A proline in a loop of the ribonuclease P protein component from Gammaproteobacteria was the landmark of this site, with an aspartate three residues along and a group of aromatic and arginine side chains nearby. The binder was a nanobody (VHH). Every structure and outcome below was computed, and none was measured.

Target sequence: MPVPLARFDKSRRLLKAAEFQAVFDKAHYKVGHQHFLVLATRNPLGHPRLGLVIGKKNIRRAVKRNRIKRVVRDTFRLSNPSLDSLDIIFLARKGFDTLLPSQQTTIMRDTWQRLARKVERE

Starting nanobody: QLQLVESGGGLVQAGGSLRLSCTASGSTAKMGWFRQGPGKEREFVASIGVKSGRTRYVDSVKGRFTISRDNAKNTLYLQMNSLKSEDTAVYYCAAVTLSGGPWWDHWGKGTRVTVSS

A model of the two together, with the target as the first chain:
Amino acid sequence: MPVPLARFDKSRRLLKAAEFQAVFDKAHYKVGHQHFLVLATRNPLGHPRLGLVIGKKNIRRAVKRNRIKRVVRDTFRLSNPSLDSLDIIFLARKGFDTLLPSQQTTIMRDTWQRLARKVERE
Amino acid sequence: QLQLVESGGGLVQAGGSLRLSCTASGSTAKMGWFRQGPGKEREFVASIGVKSGRTRYVDSVKGRFTISRDNAKNTLYLQMNSLKSEDTAVYYCAAVTLSGGPWWDHWGKGTRVTVSS
């Protein structure tokens, strides 16, 4: 069954350095993993925004960095609506690229659910 | 295609109350209200999760506005009390569906609320 693609336009992304810095400074929610960190803080927008920090010092190959970007964005775009009013950073650590894409997908789906549960406990 | 139809807007004096309604033509995962005042960008007002019942409000309306939903009628409400002139705006019903991810991809045409002093 075809699923319409949700748009991932500029309003859904963190783009400016100040936006990233605000999340780093005020990260109220954190979901950690051996190979990445997810940080989040509340925003007044009523919807989430996602920023990615995937540096070549951690993931050397550009093809691997691009694959990770697609997996993280796709799993986030398809996550359930429990994520809400958050500015979110995904920060890659060494080794995430050594996992199969299917493993990356499973881990990220779980990660978005874990984040949602932390937010809902408040 | 999911349709959202608002009603209940009108002219009201400062300090007064008004109740907005929004009927959805199909299933939703989350519903909410946004508003756009003259010359301003559209801003979030309140949301409610359809299954969870969890509500969220922008700070400026907490304690004055109450969002609720009648599941049998597929209808969203916004009870607005202690209205202020800065609440003057076009109010939009919006929805998130399970297939569309966590963003508000479905919008009504809006209903106008004017708060006079």

Numbering runs sequentially along each chain and follows no antibody scheme. In the starting model, the binder's Ala29 and Val96 rested against that proline, Pro81, and its Lys30 paired with target Asp84. Binder Pro102 and Trp103 lay against target Pro48 and Arg77. This design was the first running best, and each mutant was made from the running best of the time.

## Mutant 1: W103E

The W103E variant showed poorer predicted binding. Binder Trp103 had nestled among target Phe8, Arg12, His47, Pro48, Phe76 and Arg77, hydrogen bonding to the Pro48 backbone. With glutamate, the nanobody could not be placed reliably. A negative charge near two arginines was apparently no substitute for the broad indole ring.

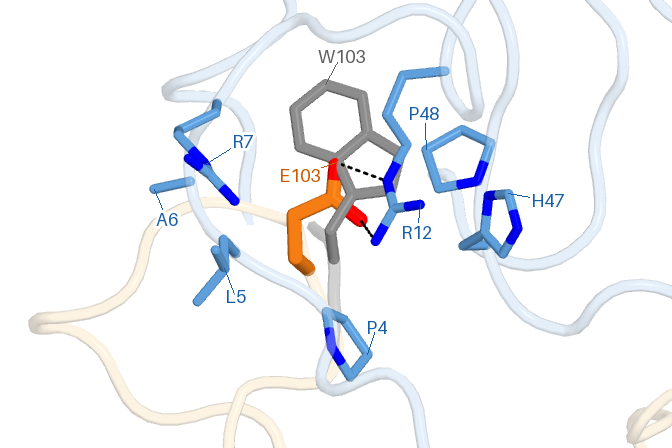
W103E, with the old side chain in gray, the new one in orange and target residues in blue, including Arg12, His47 and Pro48. Here and below, any dashes link polar atoms that lie close in one sampled model; the description keeps to bonds found in a majority of the models.

## Mutant 2: W103F

With W103F on the binder, predicted affinity decreased relative to the running best. Phenylalanine kept an aromatic ring, yet gave no dependable binding geometry. It is smaller than tryptophan and has no ring NH to donate a hydrogen bond, and either difference may have mattered.

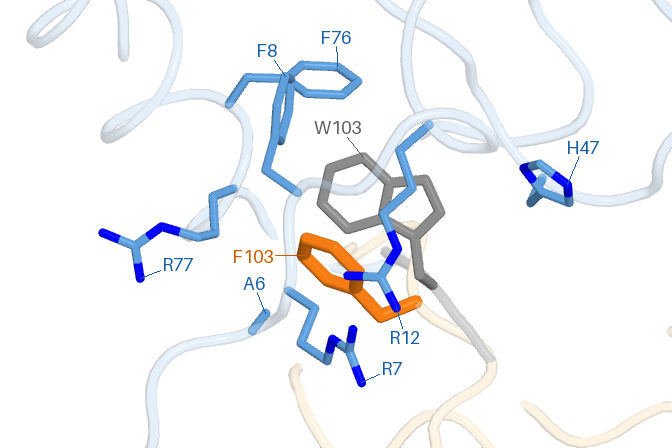
W103F overlaid on the earlier design's pose, near target Phe8, Arg12, His47, Phe76 and Arg77.

## Mutant 3: K30Y

K30Y was evaluated next, and the result was a looser predicted binder than the running best. Binder Lys30 had formed a salt bridge with target Asp84, whereas the placement of the tyrosine mutant was uncertain. Removing the positive charge opposite that aspartate was a likely cause.

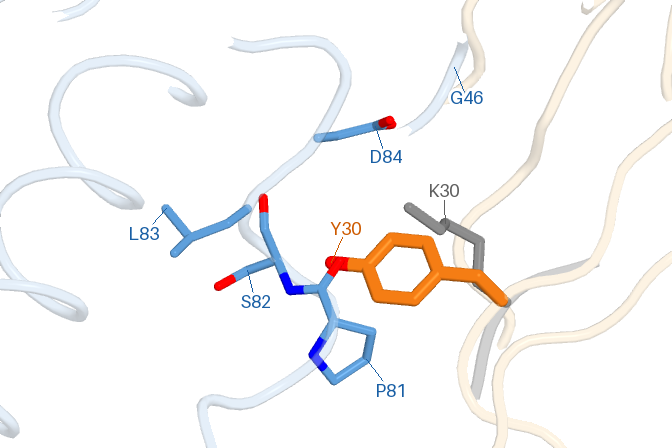
K30Y superimposed on the earlier design's pose, with target Pro81, Ser82, Leu83 and Asp84.

## Mutant 4: R56Y

R56Y seemed to hurt predicted binding. Binder Arg56 sat close to target Arg42, so a neutral residue might have relieved repulsion, but the mutant yielded no trustworthy complex. The contacts did not explain this result, and Arg56 stayed.

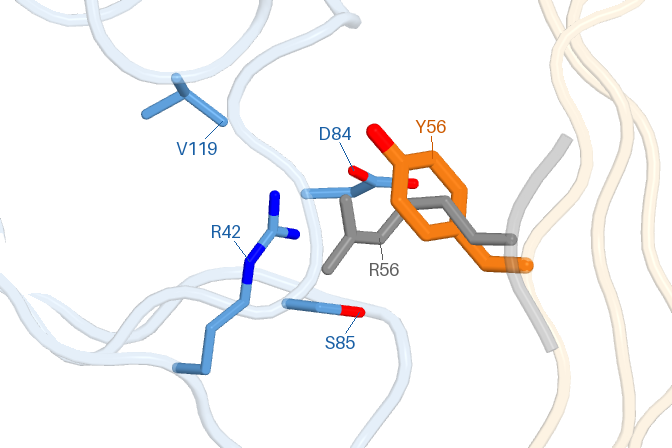
R56Y beside target Arg42, Asp84, Ser85 and Val119.

## Mutant 5: S47R

With S47R, the modelled complex seemed far more tightly bound. Binder Ser47 had only grazed target Asp84, while the longer arginine lay against it and formed a salt bridge. Binder Lys30 also gained packing against target Pro81. A second positive group within reach of the aspartate probably accounted for the gain, and this mutant became the running best.

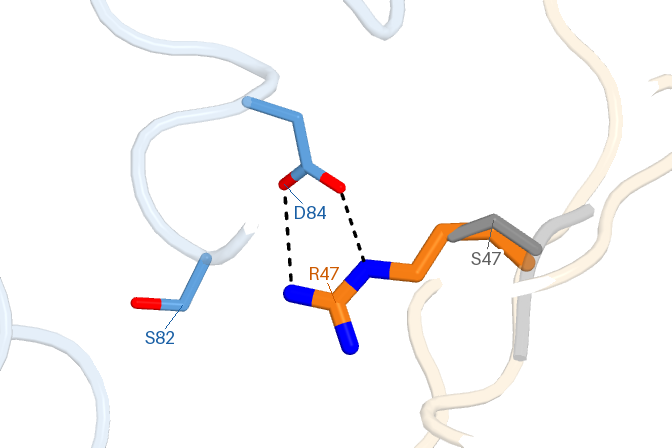
S47R with target Ser82 and Asp84.

## Mutant 6: A29S

A29S left the nanobody a stronger predicted binder. In the running best, binder Ala29 now made only glancing contact with target Pro81, and serine did the same. Elsewhere, binder Pro102 gained packing against target Leu83. The local contacts offered no explanation, although a small shift in seating was possible. A29S was carried forward alongside S47R.

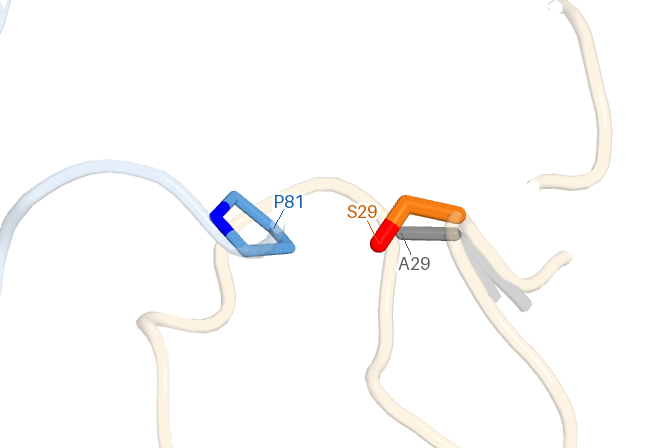
A29S next to target Pro81.

## Mutant 7: G101E

The G101E variant showed much poorer predicted binding. Binder Gly101 had skimmed target Arg77, Ser79, Asn80 and Pro81, and with glutamate no convincing arrangement emerged. There may have been too little room for a side chain, or the binder loop may have needed backbone angles that glycine adopts most easily.

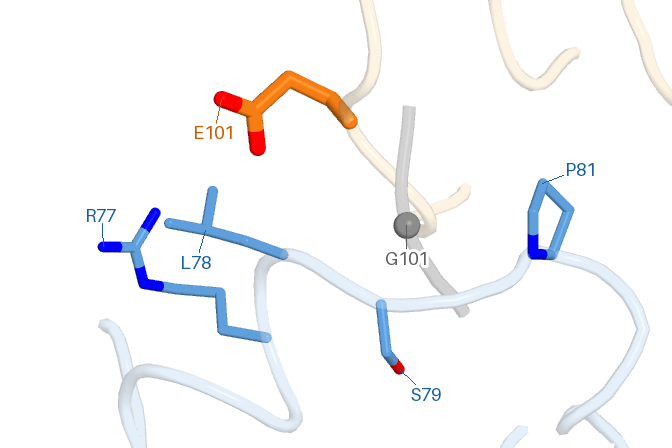
G101E overlaid on the earlier design's pose, with target Arg77, Leu78, Ser79 and Pro81.

## Mutant 8: P102N

With P102N on the binder, computed affinity fell below that of the running best. Binder Pro102 had packed against target Pro48, Phe76, Arg77 and Leu83. Asparagine kept the packing with Pro48 and Phe76, hydrogen bonded to Ser79 and the Phe76 backbone, and made a main-chain hydrogen bond with Arg77. However, binder Trp103 lost its bond to the target's Pro48 backbone. The new polar contacts apparently did not repay that loss and the reduced packing.

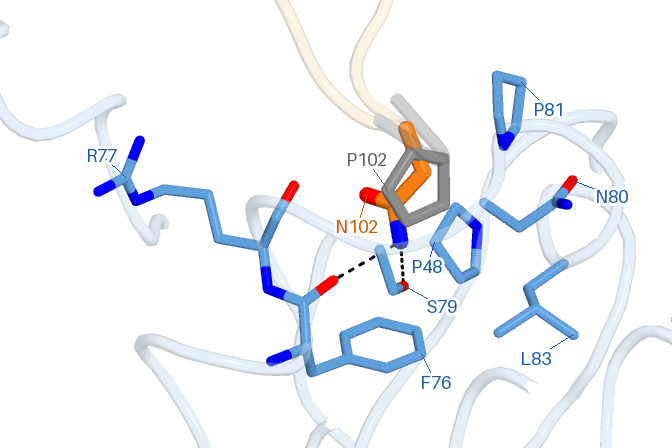
P102N among target Pro48, Phe76, Arg77, Ser79 and Leu83.

## Mutant 9: V96I

Evaluation of V96I gave a far looser predicted binder than the running best. Binder Val96 had rested on target Pro81, and the isoleucine mutant had no well-defined position on the target. Isoleucine adds just one carbon, which suggested a close fit with little space to spare.

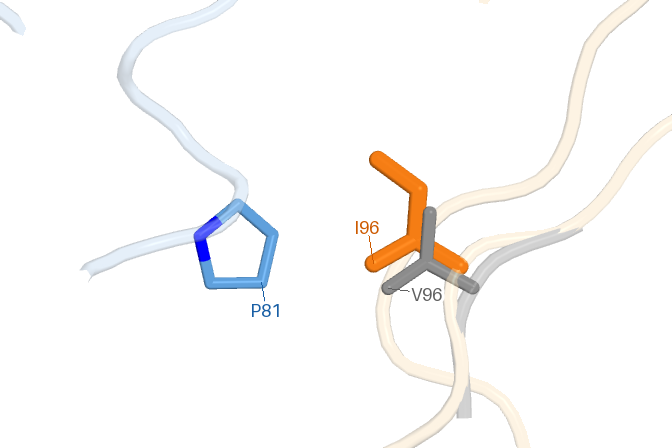
V96I superimposed on the earlier design's pose, beside target Pro81.

## Mutant 10: P102L

P102L seemed to hurt predicted binding badly. The binder proline's fit against target Pro48, Phe76, Arg77 and Leu83 gave way to an unreliable model. Since both polar asparagine and hydrophobic leucine fell short, proline's compact ring and its restraint on the backbone probably mattered more than hydrophobicity alone.

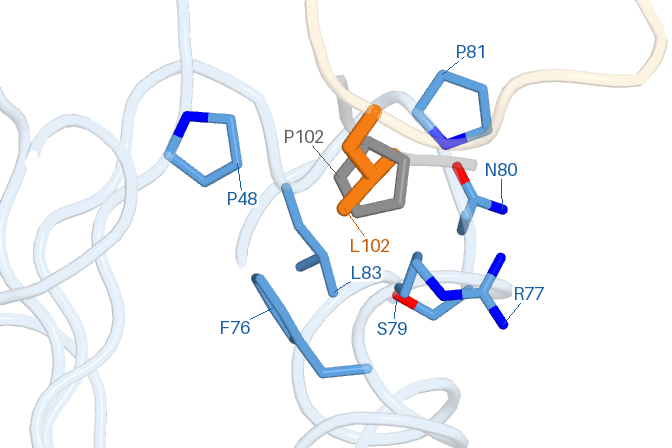
P102L with target Pro48, Phe76, Arg77, Asn80 and Leu83.

## Mutant 11: D105N

With D105N, the modelled complex seemed far more loosely bound. Binder Asp105 had formed a salt bridge with target Arg12 in the starting design, but had no consistent partner in the running best. The mutant could not be positioned with confidence, and direct contacts did not account for the drop. Longer-range attraction to this basic target, or support for the binder loop, may have been lost.

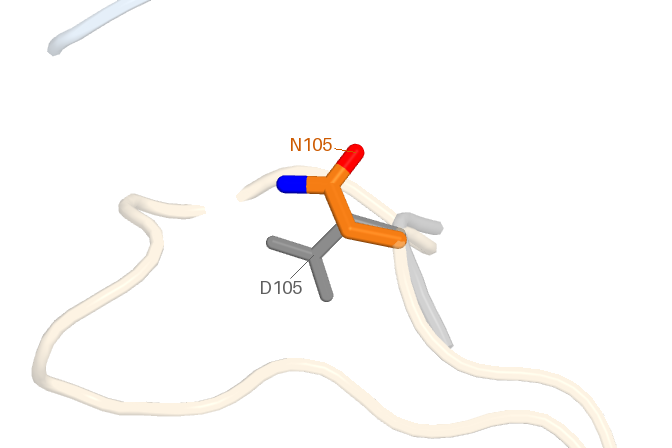
D105N overlaid on the earlier design's pose, with no target residue close enough to draw.

## Mutant 12: W103D

W103D left the nanobody a much weaker predicted binder. Binder Trp103 had still occupied the patch around target Phe8, Pro48 and Phe76, and aspartate produced no credible complex. As with glutamate and phenylalanine, the likely problem was that a smaller side chain could not reproduce the indole's combination of packing and hydrogen bonding.

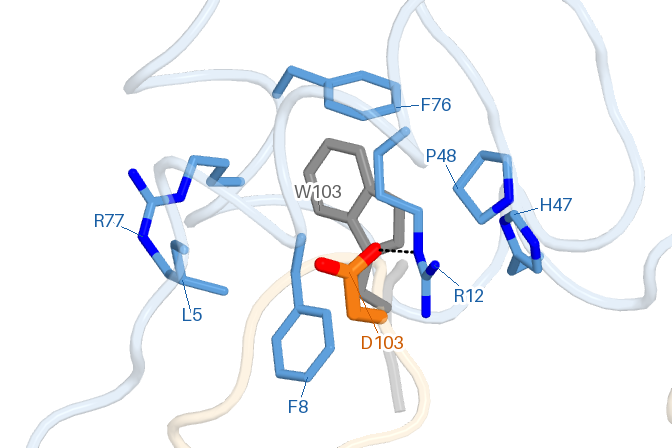
W103D among target Phe8, Arg12, His47, Pro48, Phe76 and Arg77.

## Mutant 13: G49M

The G49M variant showed much better predicted binding. Binder Gly49 had made no lasting contact with the target, whereas methionine reached across to pack against target Pro81 and Ser82. Its flexible, nonpolar side chain plausibly filled unused space beside the loop. G49M joined S47R and A29S in the running best.

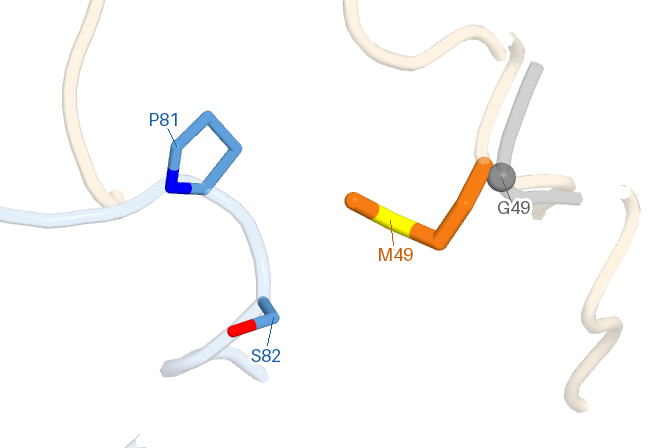
G49M with target Pro81 and Ser82.

## Mutant 14: W104T

With W104T on the binder, predicted affinity dropped sharply relative to the running best. Binder Trp104 had hydrogen bonded to the backbone of target Gly46, and the threonine mutant's binding mode was unresolved. Threonine can also donate a hydrogen bond, but it probably lacked the reach or bulk to stand in for tryptophan.

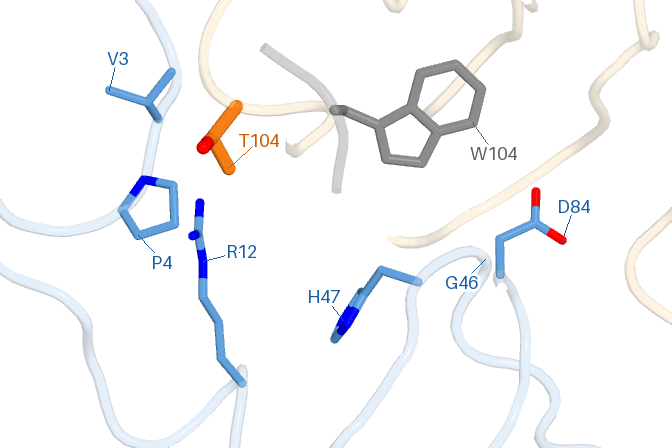
W104T superimposed on the earlier design's pose, near target Arg12, Gly46, His47 and Asp84.

## Mutant 15: K30L

When K30L was evaluated, the result was a far looser predicted binder than the running best. Binder Lys30 had packed against target Pro81, hydrogen bonded to its backbone and formed a salt bridge with Asp84. Leucine touched both residues but made neither polar interaction. Binder Met49 and Val96 also lost their packing on target Pro81, as did binder Pro102 on target Arg77. Together with K30Y, this suggested that lysine's charged tip helped seat the wider interface.

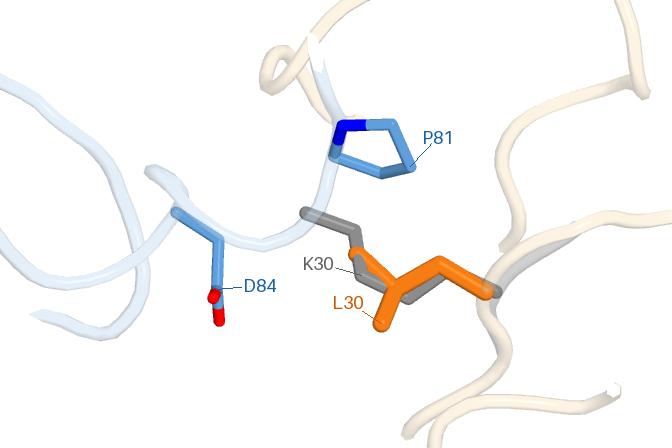
K30L beside target Pro81 and Asp84.

## Mutant 16: W104N

W104N seemed to do considerable harm to predicted binding. Where binder Trp104 had bonded to the target's Gly46 backbone, asparagine left the complex too uncertain to interpret. Two small polar replacements had now fared alike, implying that the large ring mattered, perhaps by positioning the bond or bracing the binder loop.

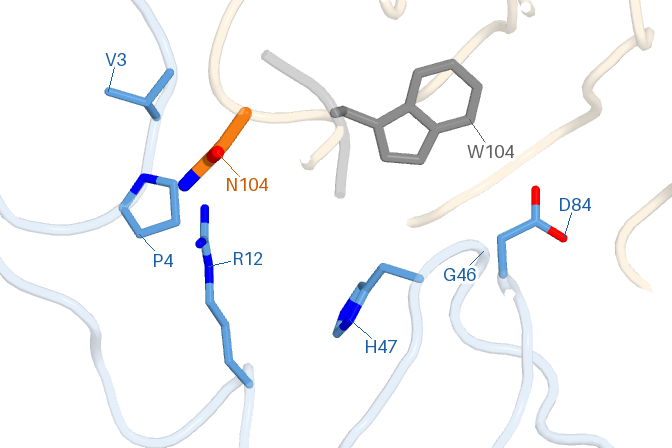
W104N overlaid on the earlier design's pose, with target Arg12, Gly46, His47 and Asp84.

## Mutant 17: S29W

With S29W, the computed complex seemed much more loosely bound. Binder Ser29 had only brushed target Pro81. Tryptophan packed against it, and binder Arg56 gained a salt bridge with target Asp84. These added contacts did not explain the decline, though the bulky ring may have strained a position that accommodated alanine and serine.

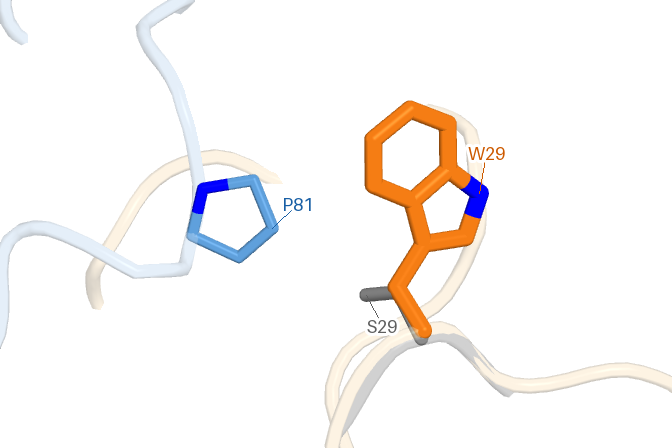
S29W next to target Pro81.

## Mutant 18: G100L

G100L left the nanobody a weaker predicted binder. Binder Gly100 had lightly touched target Pro81, and leucine made only marginal contact with target Arg77, Leu78, Ser79 and Pro81. Binder Arg56 gained a salt bridge with target Asp84, but binder Val96 and Pro102 lost their packing on target Pro81 and Arg77, respectively. Leucine probably displaced the binder loop without finding a snug fit of its own.

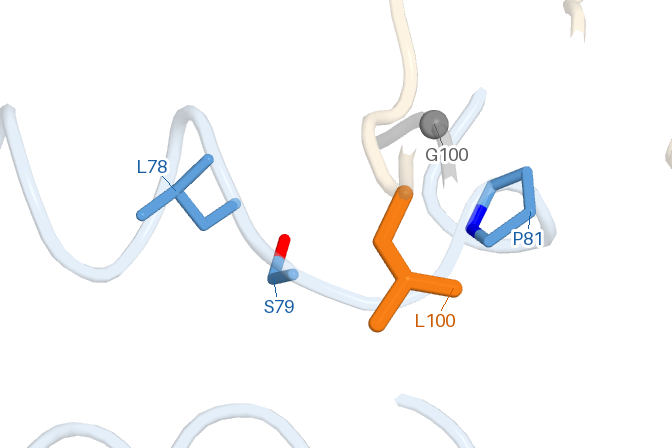
G100L with target Leu78, Ser79 and Pro81.

## What the predictions favored

The best design overall was A29S/S47R/G49M, which had a confidently modelled interface and was predicted to bind far better than the start.

Final nanobody: QLQLVESGGGLVQAGGSLRLSCTASGSTSKMGWFRQGPGKEREFVARIMVKSGRTRYVDSVKGRFTISRDNAKNTLYLQMNSLKSEDTAVYYCAAVTLSGGPWWDHWGKGTRVTVSS

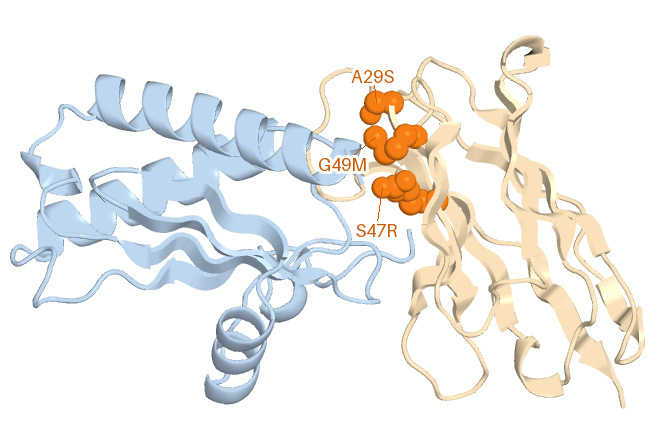
The whole final complex, with the target in pale blue, the binder in pale orange and the side chains that differ from the start as orange spheres.

Along the target loop from Pro81 to Asp84, the predictions favored positive charge combined with close nonpolar packing. Binder Lys30 and Arg47 both paired with Asp84, while binder Lys30, Met49 and Val96 gathered around Pro81. The two large gains came from lengthening small residues, at binder positions 47 and 49, so that they reached this loop.

Around target Pro48, the models preferred proline at binder position 102 and tryptophan at 103, both also packing against target Phe76 and Arg77, with another tryptophan at 104 bonding to the target's Gly46 backbone. Binder Phe34 and Phe44 lay against Gly46 too, and binder Arg54 bonded to the backbone of target Glu120, but those positions were not varied.

The predictions argued against replacing either tryptophan or the proline, and against removing the charge from binder Lys30, Arg56 or Asp105, even where it looked unhelpful or idle. They also disfavored extra bulk where the binder already lay close to target Pro81, preferring serine at 29, valine at 96 and glycine at 100 and 101.